# Mutating a nanobody against a Weissella NrdI-like protein

An arginine on one of the target's helices was the most distinctive residue of the site, offering a long side chain to pack against and a positive charge to pair with. The target was a putative NrdI-like protein from Weissella, and the binder a 126-residue nanobody. All structures and outcomes here are model predictions, untested by experiment.

Target sequence: MKVRLLYTSISGNTRSFVNHLVTYATERDDLTFEAVEISDASFDQDETAPFFAFVPTYLDGGNGIDNGVKEIMTNALADQISYGDNRQHLLGIVGSGNKNFNAQYILTARRYAVAFQAPVIASYELRGTPRDIETVYAAISQRLLEAGYQ

Starting binder: QVQLVESGGGLVQAGGSLRLSCAASGRTDSIYYMGWFRQAPGKEREIVGAIDVDLRVTYYADSVRGRVTISRDYAQNTVYLQMNSLKPEDTAVYYCAAHSGVLSNFKDLESEADYWGQGTQVTVSS

In silico complex, binder last:
């Protein structure tokens, strides 16, 4: 079964994780992932098959008193999901972040979940670990089953 | 410490259009969501629509879907509600609301909103 993985990557961490996940899937001979990096240079395109969004959270530092921690984000991925009927095919969101930000862990992914009414199915920190790859693969598999994709 | 001021209300004939504005001032850098609500005489306040101010993703209630558009002007820190094909049933006081935390659903904005404007009257004549 072919599943698209749409992602944005500011520092390269998400790109690295998604590439390892694609490789992991080929070793299992079950799901086939097609990774699609979305940037400001991307053209809008239709998604007609199930896809997942990999949403990193980047926070600009602050002193926590009078200038808070502010999200750093691009709109390109959200624009792509919003295009046409694409949001109807978004099955889930995988968030990445840094647990040192406590309540703001994976904040951007949580905002995507509200915006597109799709679940955050998994999360990981920074570039992720081999265990994170296994966990995300299982979460995608489970979500596909729940959505009626055997 | 956020103030919301609605403007642009007025009298308009059925079939017409109107654009409402909600200007936000104060500590607006922590606002994640803004939305529009309306309350007709004798009715409960209902959501018209909402926007995630940074993602620019919008939600619209079924009763207005296809007839309204919410947009944001970052330069003026203002959210707009463009209403087209207005009907007498759209007559209400329209309120702007804002929230500084993550919601579970856009519909939760009414109960969770940290800030509300004073409202602007829209009257649609037949």
């Amino acid at each position: 079964m072919k599943v698209r993985l749409l992602y944005t990557s500011i520092s390269g961490n998400t790109r690295s994780f998604v590439n390892h996940l694609v490789t992991y899937a080929t070793e299992r001979d079950d799901l086939t992932f097609e990774a699609v990096e979305i940037s400001d240079a991307s053209f809008d395109q239709d998604e007609t098959a199930p896809f997942f969004a990999f949403v990193p959270t980047y926070l600009d530092g602050g002193n926590g008193i009078d200038n808070g921690v502010k999200e750093i984000m691009t709109n390109a991925l959200a624009d792509q999901i919003s295009y046409g009927d694409n949001r109807q095919h978004l099955l889930g969101i995988v968030g990445s972040g840094n647990k040192n930000f406590n309540a703001q862990y994976i904040l951007t992914a949580r905002r995507y979940a509200v915006a597109f009414q799709a679940p955050v199915i998994a999360s990981y920190e920074l570039r992720g670990t081999p265990r994170d790859i296994e966990t995300v693969y299982a979460a995608i598999s489970q979500r596909l089953l729940e959505a009626g994709y055997q | 410490q956020v103030q919301l001021v609605e403007s642009g209300g007025g009298l308009v004939q059925a079939g017409g259009s109107l654009r409402l504005s909600c200007a936000a001032s104060g500590r607006t850098d922590s606002i994640y969501y803004m939305g529009w609500f309306r309350q007709a005489p004798g009715k409960e306040r209902e959501i018209v629509g909402a926007i995630d101010v940074d993602l620019r993703v919008t939600y619209y209630a079924d009763s207005v879907r296809g007839r309204v558009t919410i947009s944001r002007d970052y330069a003026q820190n203002t959210v707009y509600l463009q209403m087209n094909s207005l009907k007498p049933e759209d007559t209400a006081v329209y309120y702007c609301a804002a929230h500084s935390g993550v919601l579970s659903n856009f519909k939760d904005l009414e109960s969770e909103a940290d800030y509300w404007g004073q409202g602007t009257q829209v009257t649609v004549s037949s």

Numbering is sequential along each chain, not an antibody scheme. The arginine, target R111, formed salt bridges with binder D52 and D54 in CDR2, while binder Y32 and L55 packed against it. Nearby, binder V57 and F106 rested on target A115. Every mutation was made in the binder and compared with the parent sequence, meaning the best design so far.

## Y32Q/D54S

Y32, in CDR1, packed against target L107 and R111. D54 touched target M73, N75 and R111. The pair was expected to lower affinity sharply and was dropped. No reliable pose emerged. Losing a salt bridge may have mattered, but neither mutation was isolated.

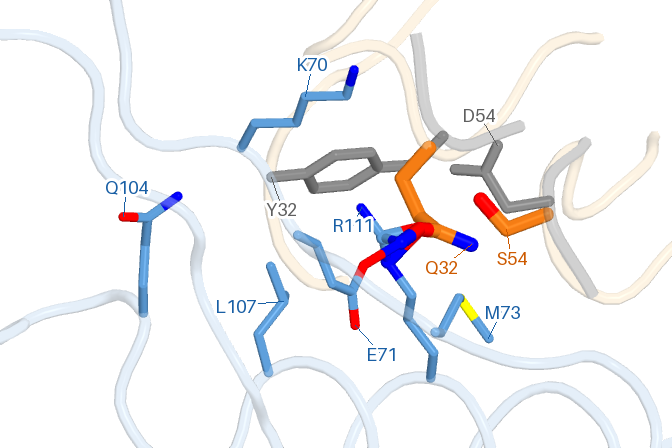
Y32Q/D54S near target E71, M73, L107 and R111, with old side chains gray, new ones orange and target residues blue. Throughout, dashed lines are the polar contacts of just the one model drawn; the text goes by what most predictions agree on, which may be fewer bonds.

## Y32N

Consider Y32N, which replaced the ring on target L107 and R111 with a small amide. Predicted affinity was about unchanged, and the parent stayed. N32 left L107 but hydrogen-bonded to R111, and binder R56 gained a salt bridge to target D79. Polar contacts apparently compensated for the ring.

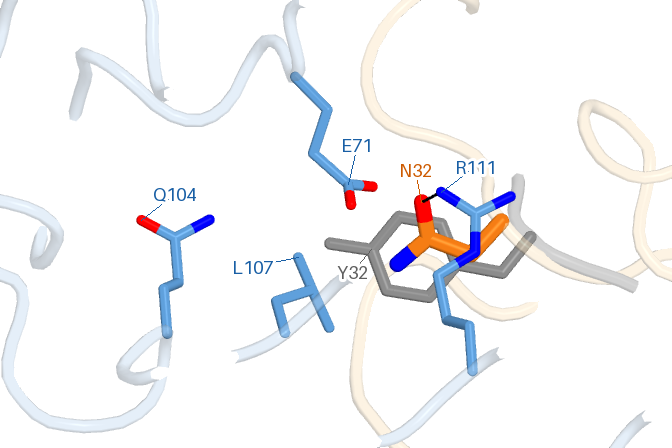
Y32N near target E71, L107 and R111.

## D29T/V102T

D29, in CDR1, grazed target K70, and V102, in CDR3, packed against target R110. The model suggested that these mutations hindered recognition, so neither was kept. T29 had no steady contact, and T102 only brushed target L107 and R110. Either could have been responsible.

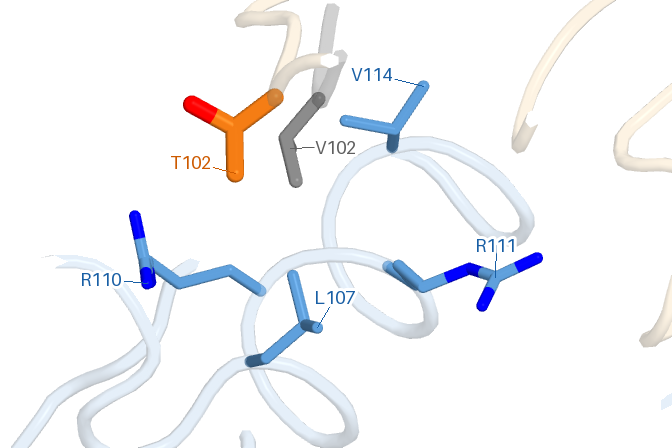
V102T near target L107, R110 and R111.

## Y32K

Y32K put a long, positive side chain in place of the tyrosine on target L107 and R111. It was expected to raise affinity and entered the parent sequence. K32 still packed on R111, hydrogen-bonded to it through the backbone, and reached the backbone of target V69. Binder S30 and V102 gained contacts with target G68 and D66, respectively. Lysine's reach probably helped engage this loop.

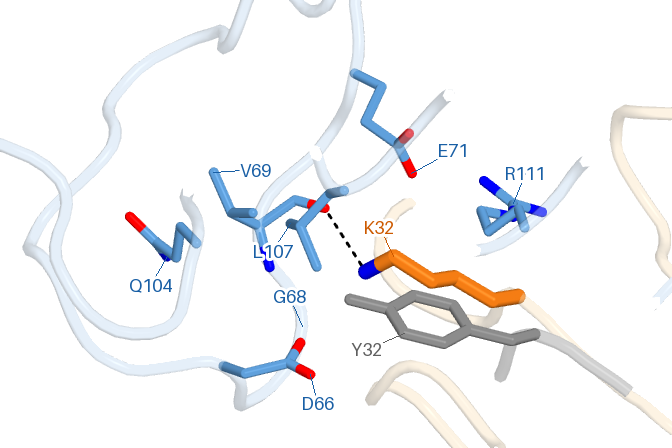
Y32K near target D66, G68, V69 and R111.

## D29G/K32L

Consider D29G/K32L, where D29 skimmed target K70 and K32 linked target V69 and R111. Predicted affinity was neither raised nor lowered, and the parent was retained. L32 kept the R111 contacts, but those to target D66, G68 and V69 disappeared. The lysine's loop hydrogen bond therefore seemed dispensable, unless G29 offset its loss.

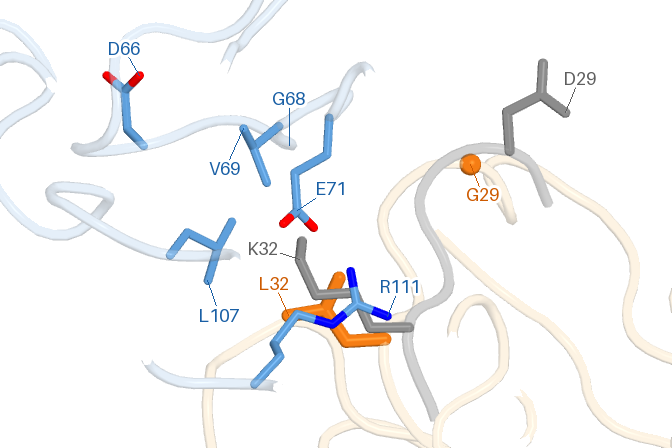
D29G/K32L near target G68, V69 and R111.

## D52E/S104T

D52 paired with target R111, while S104, in CDR3, hardly reached target V114. The model suggested much poorer recognition, and the variant was discarded. E52 kept the salt bridge and T104 remained peripheral, but contacts with target D66, G68 and V69 were lost. The longer acid may have shifted the binder.

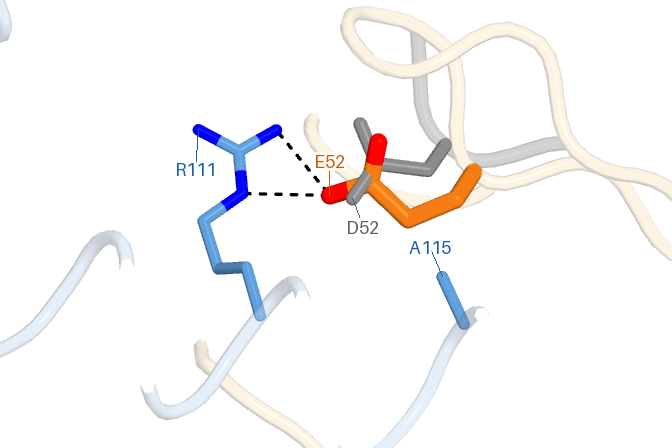
D52E near target R111 and A115.

## D52M/F106P

These mutations removed the acid facing target R111 and the CDR3 ring lying on target V114 and A115. They were expected to lower affinity greatly and were not kept. The model found no dependable pose. Methionine cannot form a salt bridge and proline constrains a loop, so either was a plausible cause.

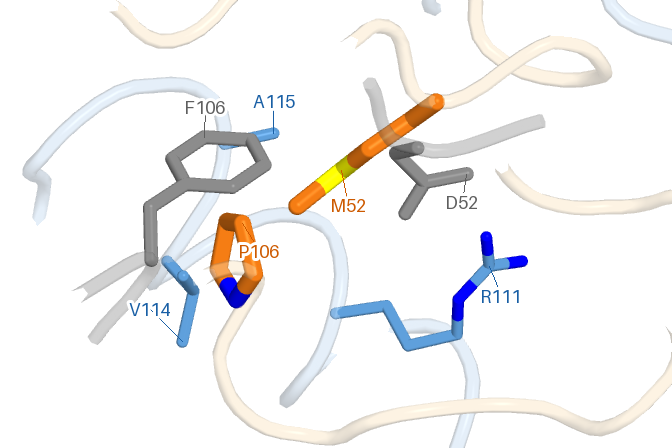
D52M/F106P near target R111, V114 and A115.

## S30I/V102G

Consider S30I/V102G. S30, in CDR1, touched target G68, while V102 hydrogen-bonded to target D66 and packed on L107, R110 and R111. Predicted affinity rose, and both mutations were carried forward. I30 covered target G68 and V69, binder K32 now packed on target E71, and G102 made little contact. Added hydrophobic packing or a more flexible CDR3 could explain the gain.

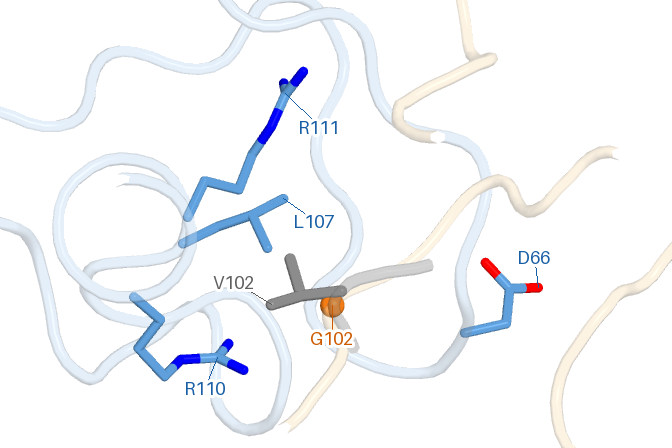
V102G near target D66, L107, R110 and R111.

## D52E/F106L

D52 was bridged to target R111, and F106 covered target V114 and A115. The model suggested that this pair strongly hindered recognition, so the parent stood. E52 again kept the bridge, but L106 scarcely reached V114, and binder K32 lost its packing on target E71 and backbone bond to R111. Both altered acid length and reduced hydrophobic cover may have contributed.

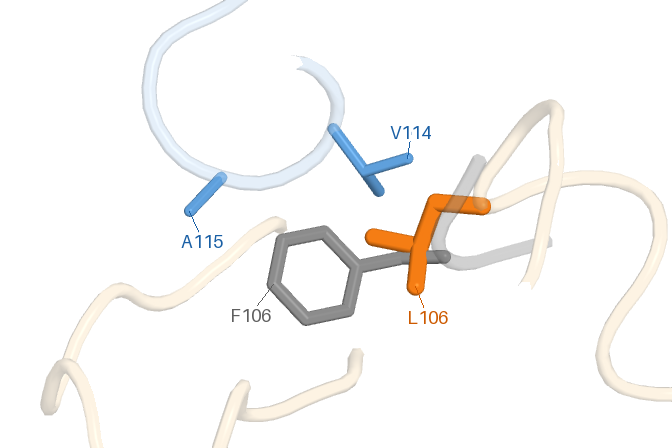
F106L near target V114 and A115.

## S100Q/D114Y

In CDR3, S100 shared a backbone hydrogen bond with target G68, and binder D114 grazed target N67. The mutations were expected to leave affinity intact and were not adopted. Q100 packed on N67 and G68, while Y114 found no steady partner, suggesting a tolerant edge of the interface.

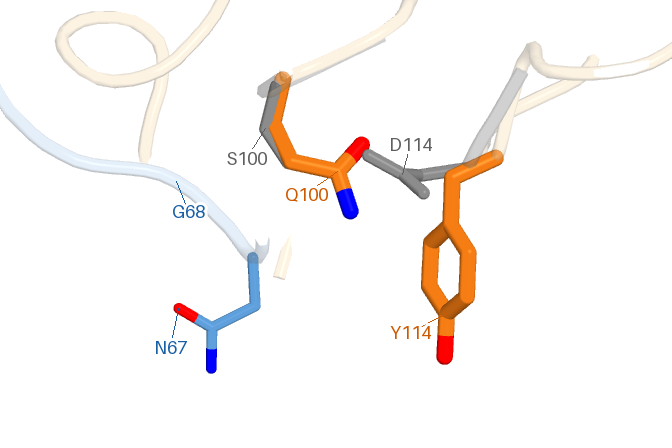
S100Q/D114Y near target N67 and G68.

## D52K/D54T

Consider D52K/D54T, which changed both acids paired with target R111. Predicted affinity fell steeply, and the variant was set aside. No convincing pose remained, probably because both salt bridges were removed and a positive charge now faced the arginine.

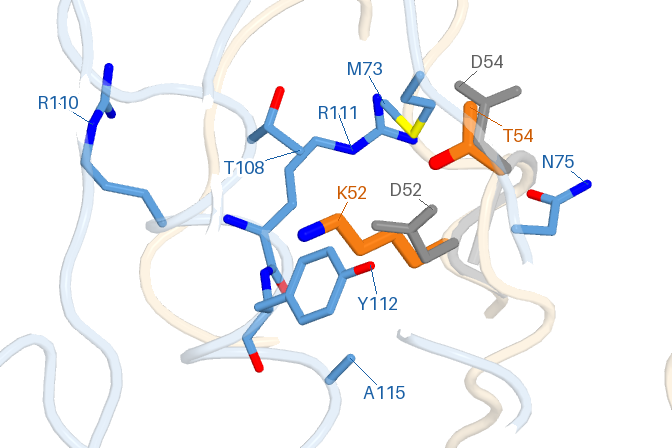
D52K/D54T laid onto the parent's pose, near target M73, R111 and Y112.

## G101S/N105S

In CDR3, G101 lightly touched target N67 and L107, and N105 brushed target V114. The model suggested enhanced recognition, and both serines joined the parent sequence. S101 packed against N67, while S105 remained marginal. The new contact may have helped, although the mutations were not tested separately.

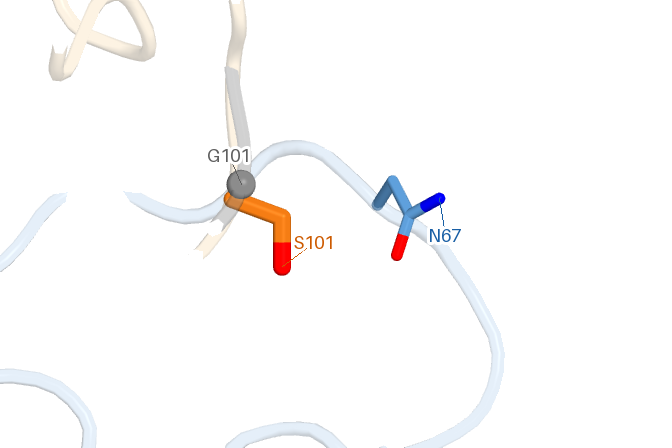
G101S beside target N67.

## I30M/D54E

I30 lay on target G68 and V69. D54 packed on target M73 and paired with R111, close to the like-charged E71. The variant was expected to lower affinity substantially and was dropped. M30 contacted V69 and K70 instead, and E54 kept the salt bridge but left M73. Binder K32 and Y33 lost packing on E71 and R111, respectively. The longer side chains may have disturbed a close fit.

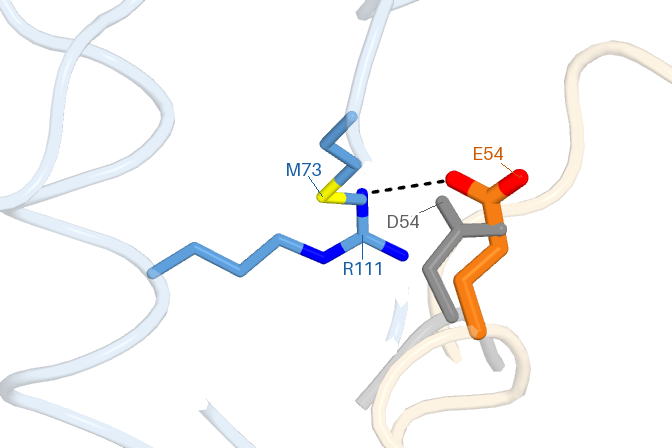
D54E near target M73 and R111.

## L55Y

Consider L55Y, at a CDR2 leucine nestled among target A78, R111 and Y112. Predicted affinity was greatly lowered, so leucine stayed. Y55 kept those neighbors and added target M73, but binder I30 lost target V69 and binder F106 lost target A115. The bulkier ring probably pushed other parts of the interface out of place.

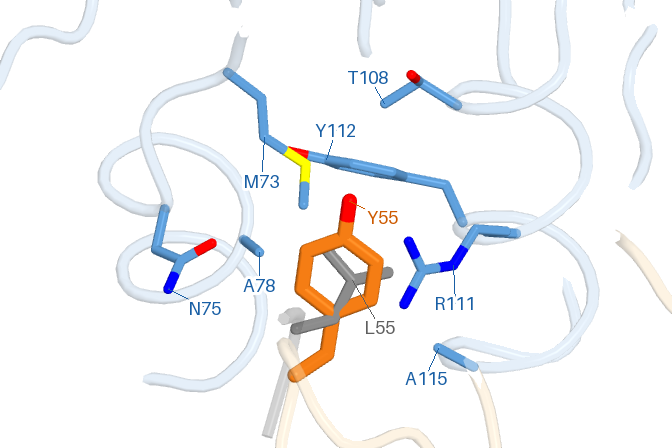
L55Y among target M73, A78, R111 and Y112.

## D52N

D52N turned the acid paired with target R111 into an amide of similar size. The model suggested severely hindered recognition, and aspartate was retained. No trustworthy pose was found. Because this lone mutation largely preserved shape, it pointed to the negative charge as important.

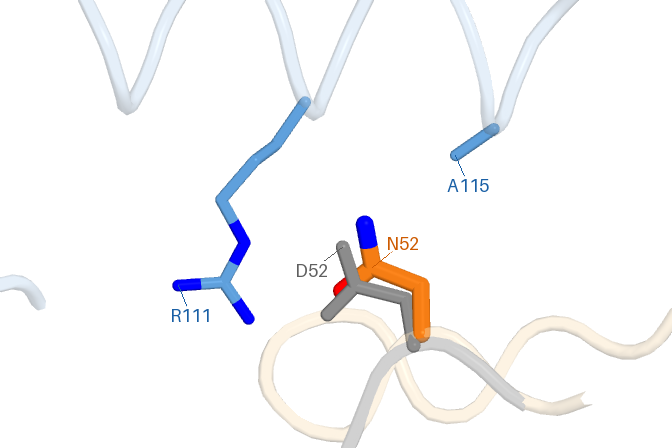
D52N laid onto the parent's pose, near target R111 and A115.

## D29G/S105I

D29 skimmed target V69 and K70, and S105 skimmed target V114. The pair was expected to reduce affinity markedly and was not kept. Both positions remained marginal, yet binder I30, K32 and Y33 lost packing on target V69, E71 and R111, respectively. D29G had been tolerated alongside K32L, casting some suspicion on the isoleucine, but its own contacts did not explain the result.

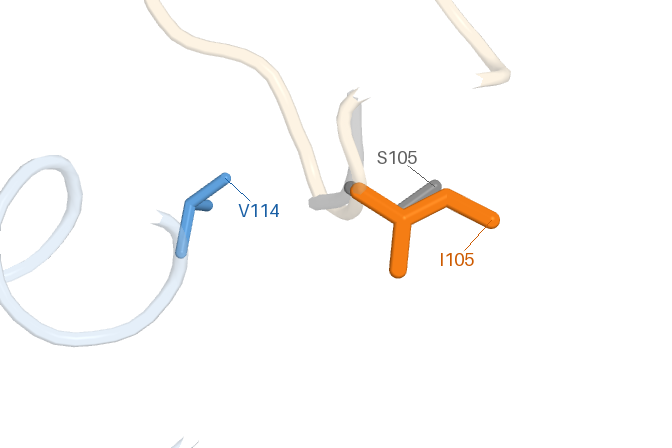
S105I beside target V114.

## I30S/K32F

Consider I30S/K32F. I30 covered target G68 and V69, while K32 contacted V69 and R111 and, in this parent, formed a salt bridge with target E71. Predicted affinity dropped sharply, and the parent was unchanged. The model could not place the binder with confidence. Weakening both CDR1 contacts with the target loop was a possible cause.

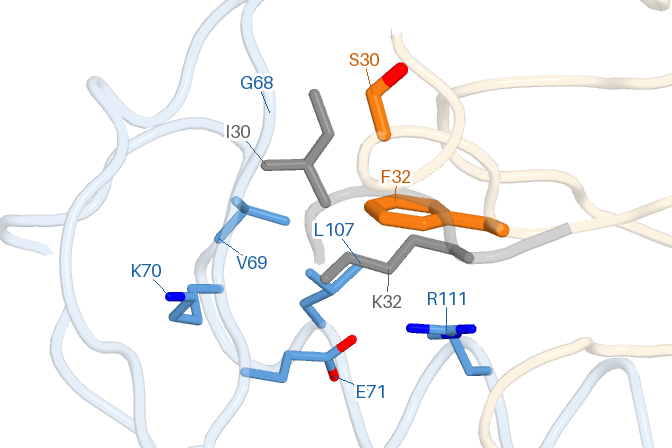
I30S/K32F near target G68, V69, E71 and R111.

## The final design

The best design carried S30I/Y32K/G101S/V102G/N105S. It had a confidently modelled interface and was predicted to bind far better than the starting binder.

Final binder: QVQLVESGGGLVQAGGSLRLSCAASGRTDIIKYMGWFRQAPGKEREIVGAIDVDLRVTYYADSVRGRVTISRDYAQNTVYLQMNSLKPEDTAVYYCAAHSSGLSSFKDLESEADYWGQGTQVTVSS

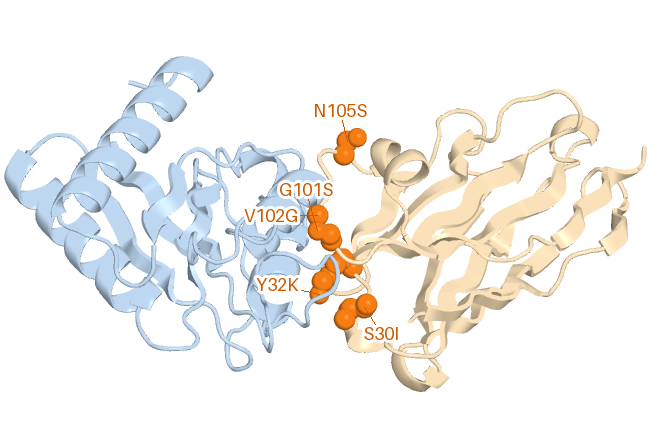
The final complex, with the target pale blue, the binder pale orange and the mutated side chains as orange spheres.

## What this target wants

The predictions favored short acids at binder positions 52 and 54, both paired with target R111. The evidence was clearest for D52, since asparagine alone was very costly and both variants with glutamate fared poorly. D54 was only changed alongside other residues, always unfavorably. Next to these acids, the model preferred leucine to tyrosine at binder position 55. Binder V57 and F106 covered the hydrophobic patch formed by target V114, A115 and F116, though V57 was never varied and F106 only together with D52.

Against the target loop from N67 to E71, the predictions favored isoleucine at binder position 30 and lysine at 32, where leucine was tolerated in one pairing. In CDR3 they favored small residues at 101, 102 and 105, each introduced as part of a pair. They argued against neutralizing or lengthening the CDR2 acids and against an aromatic ring at 55, since keeping a salt bridge or adding a contact did not help when packing elsewhere was lost.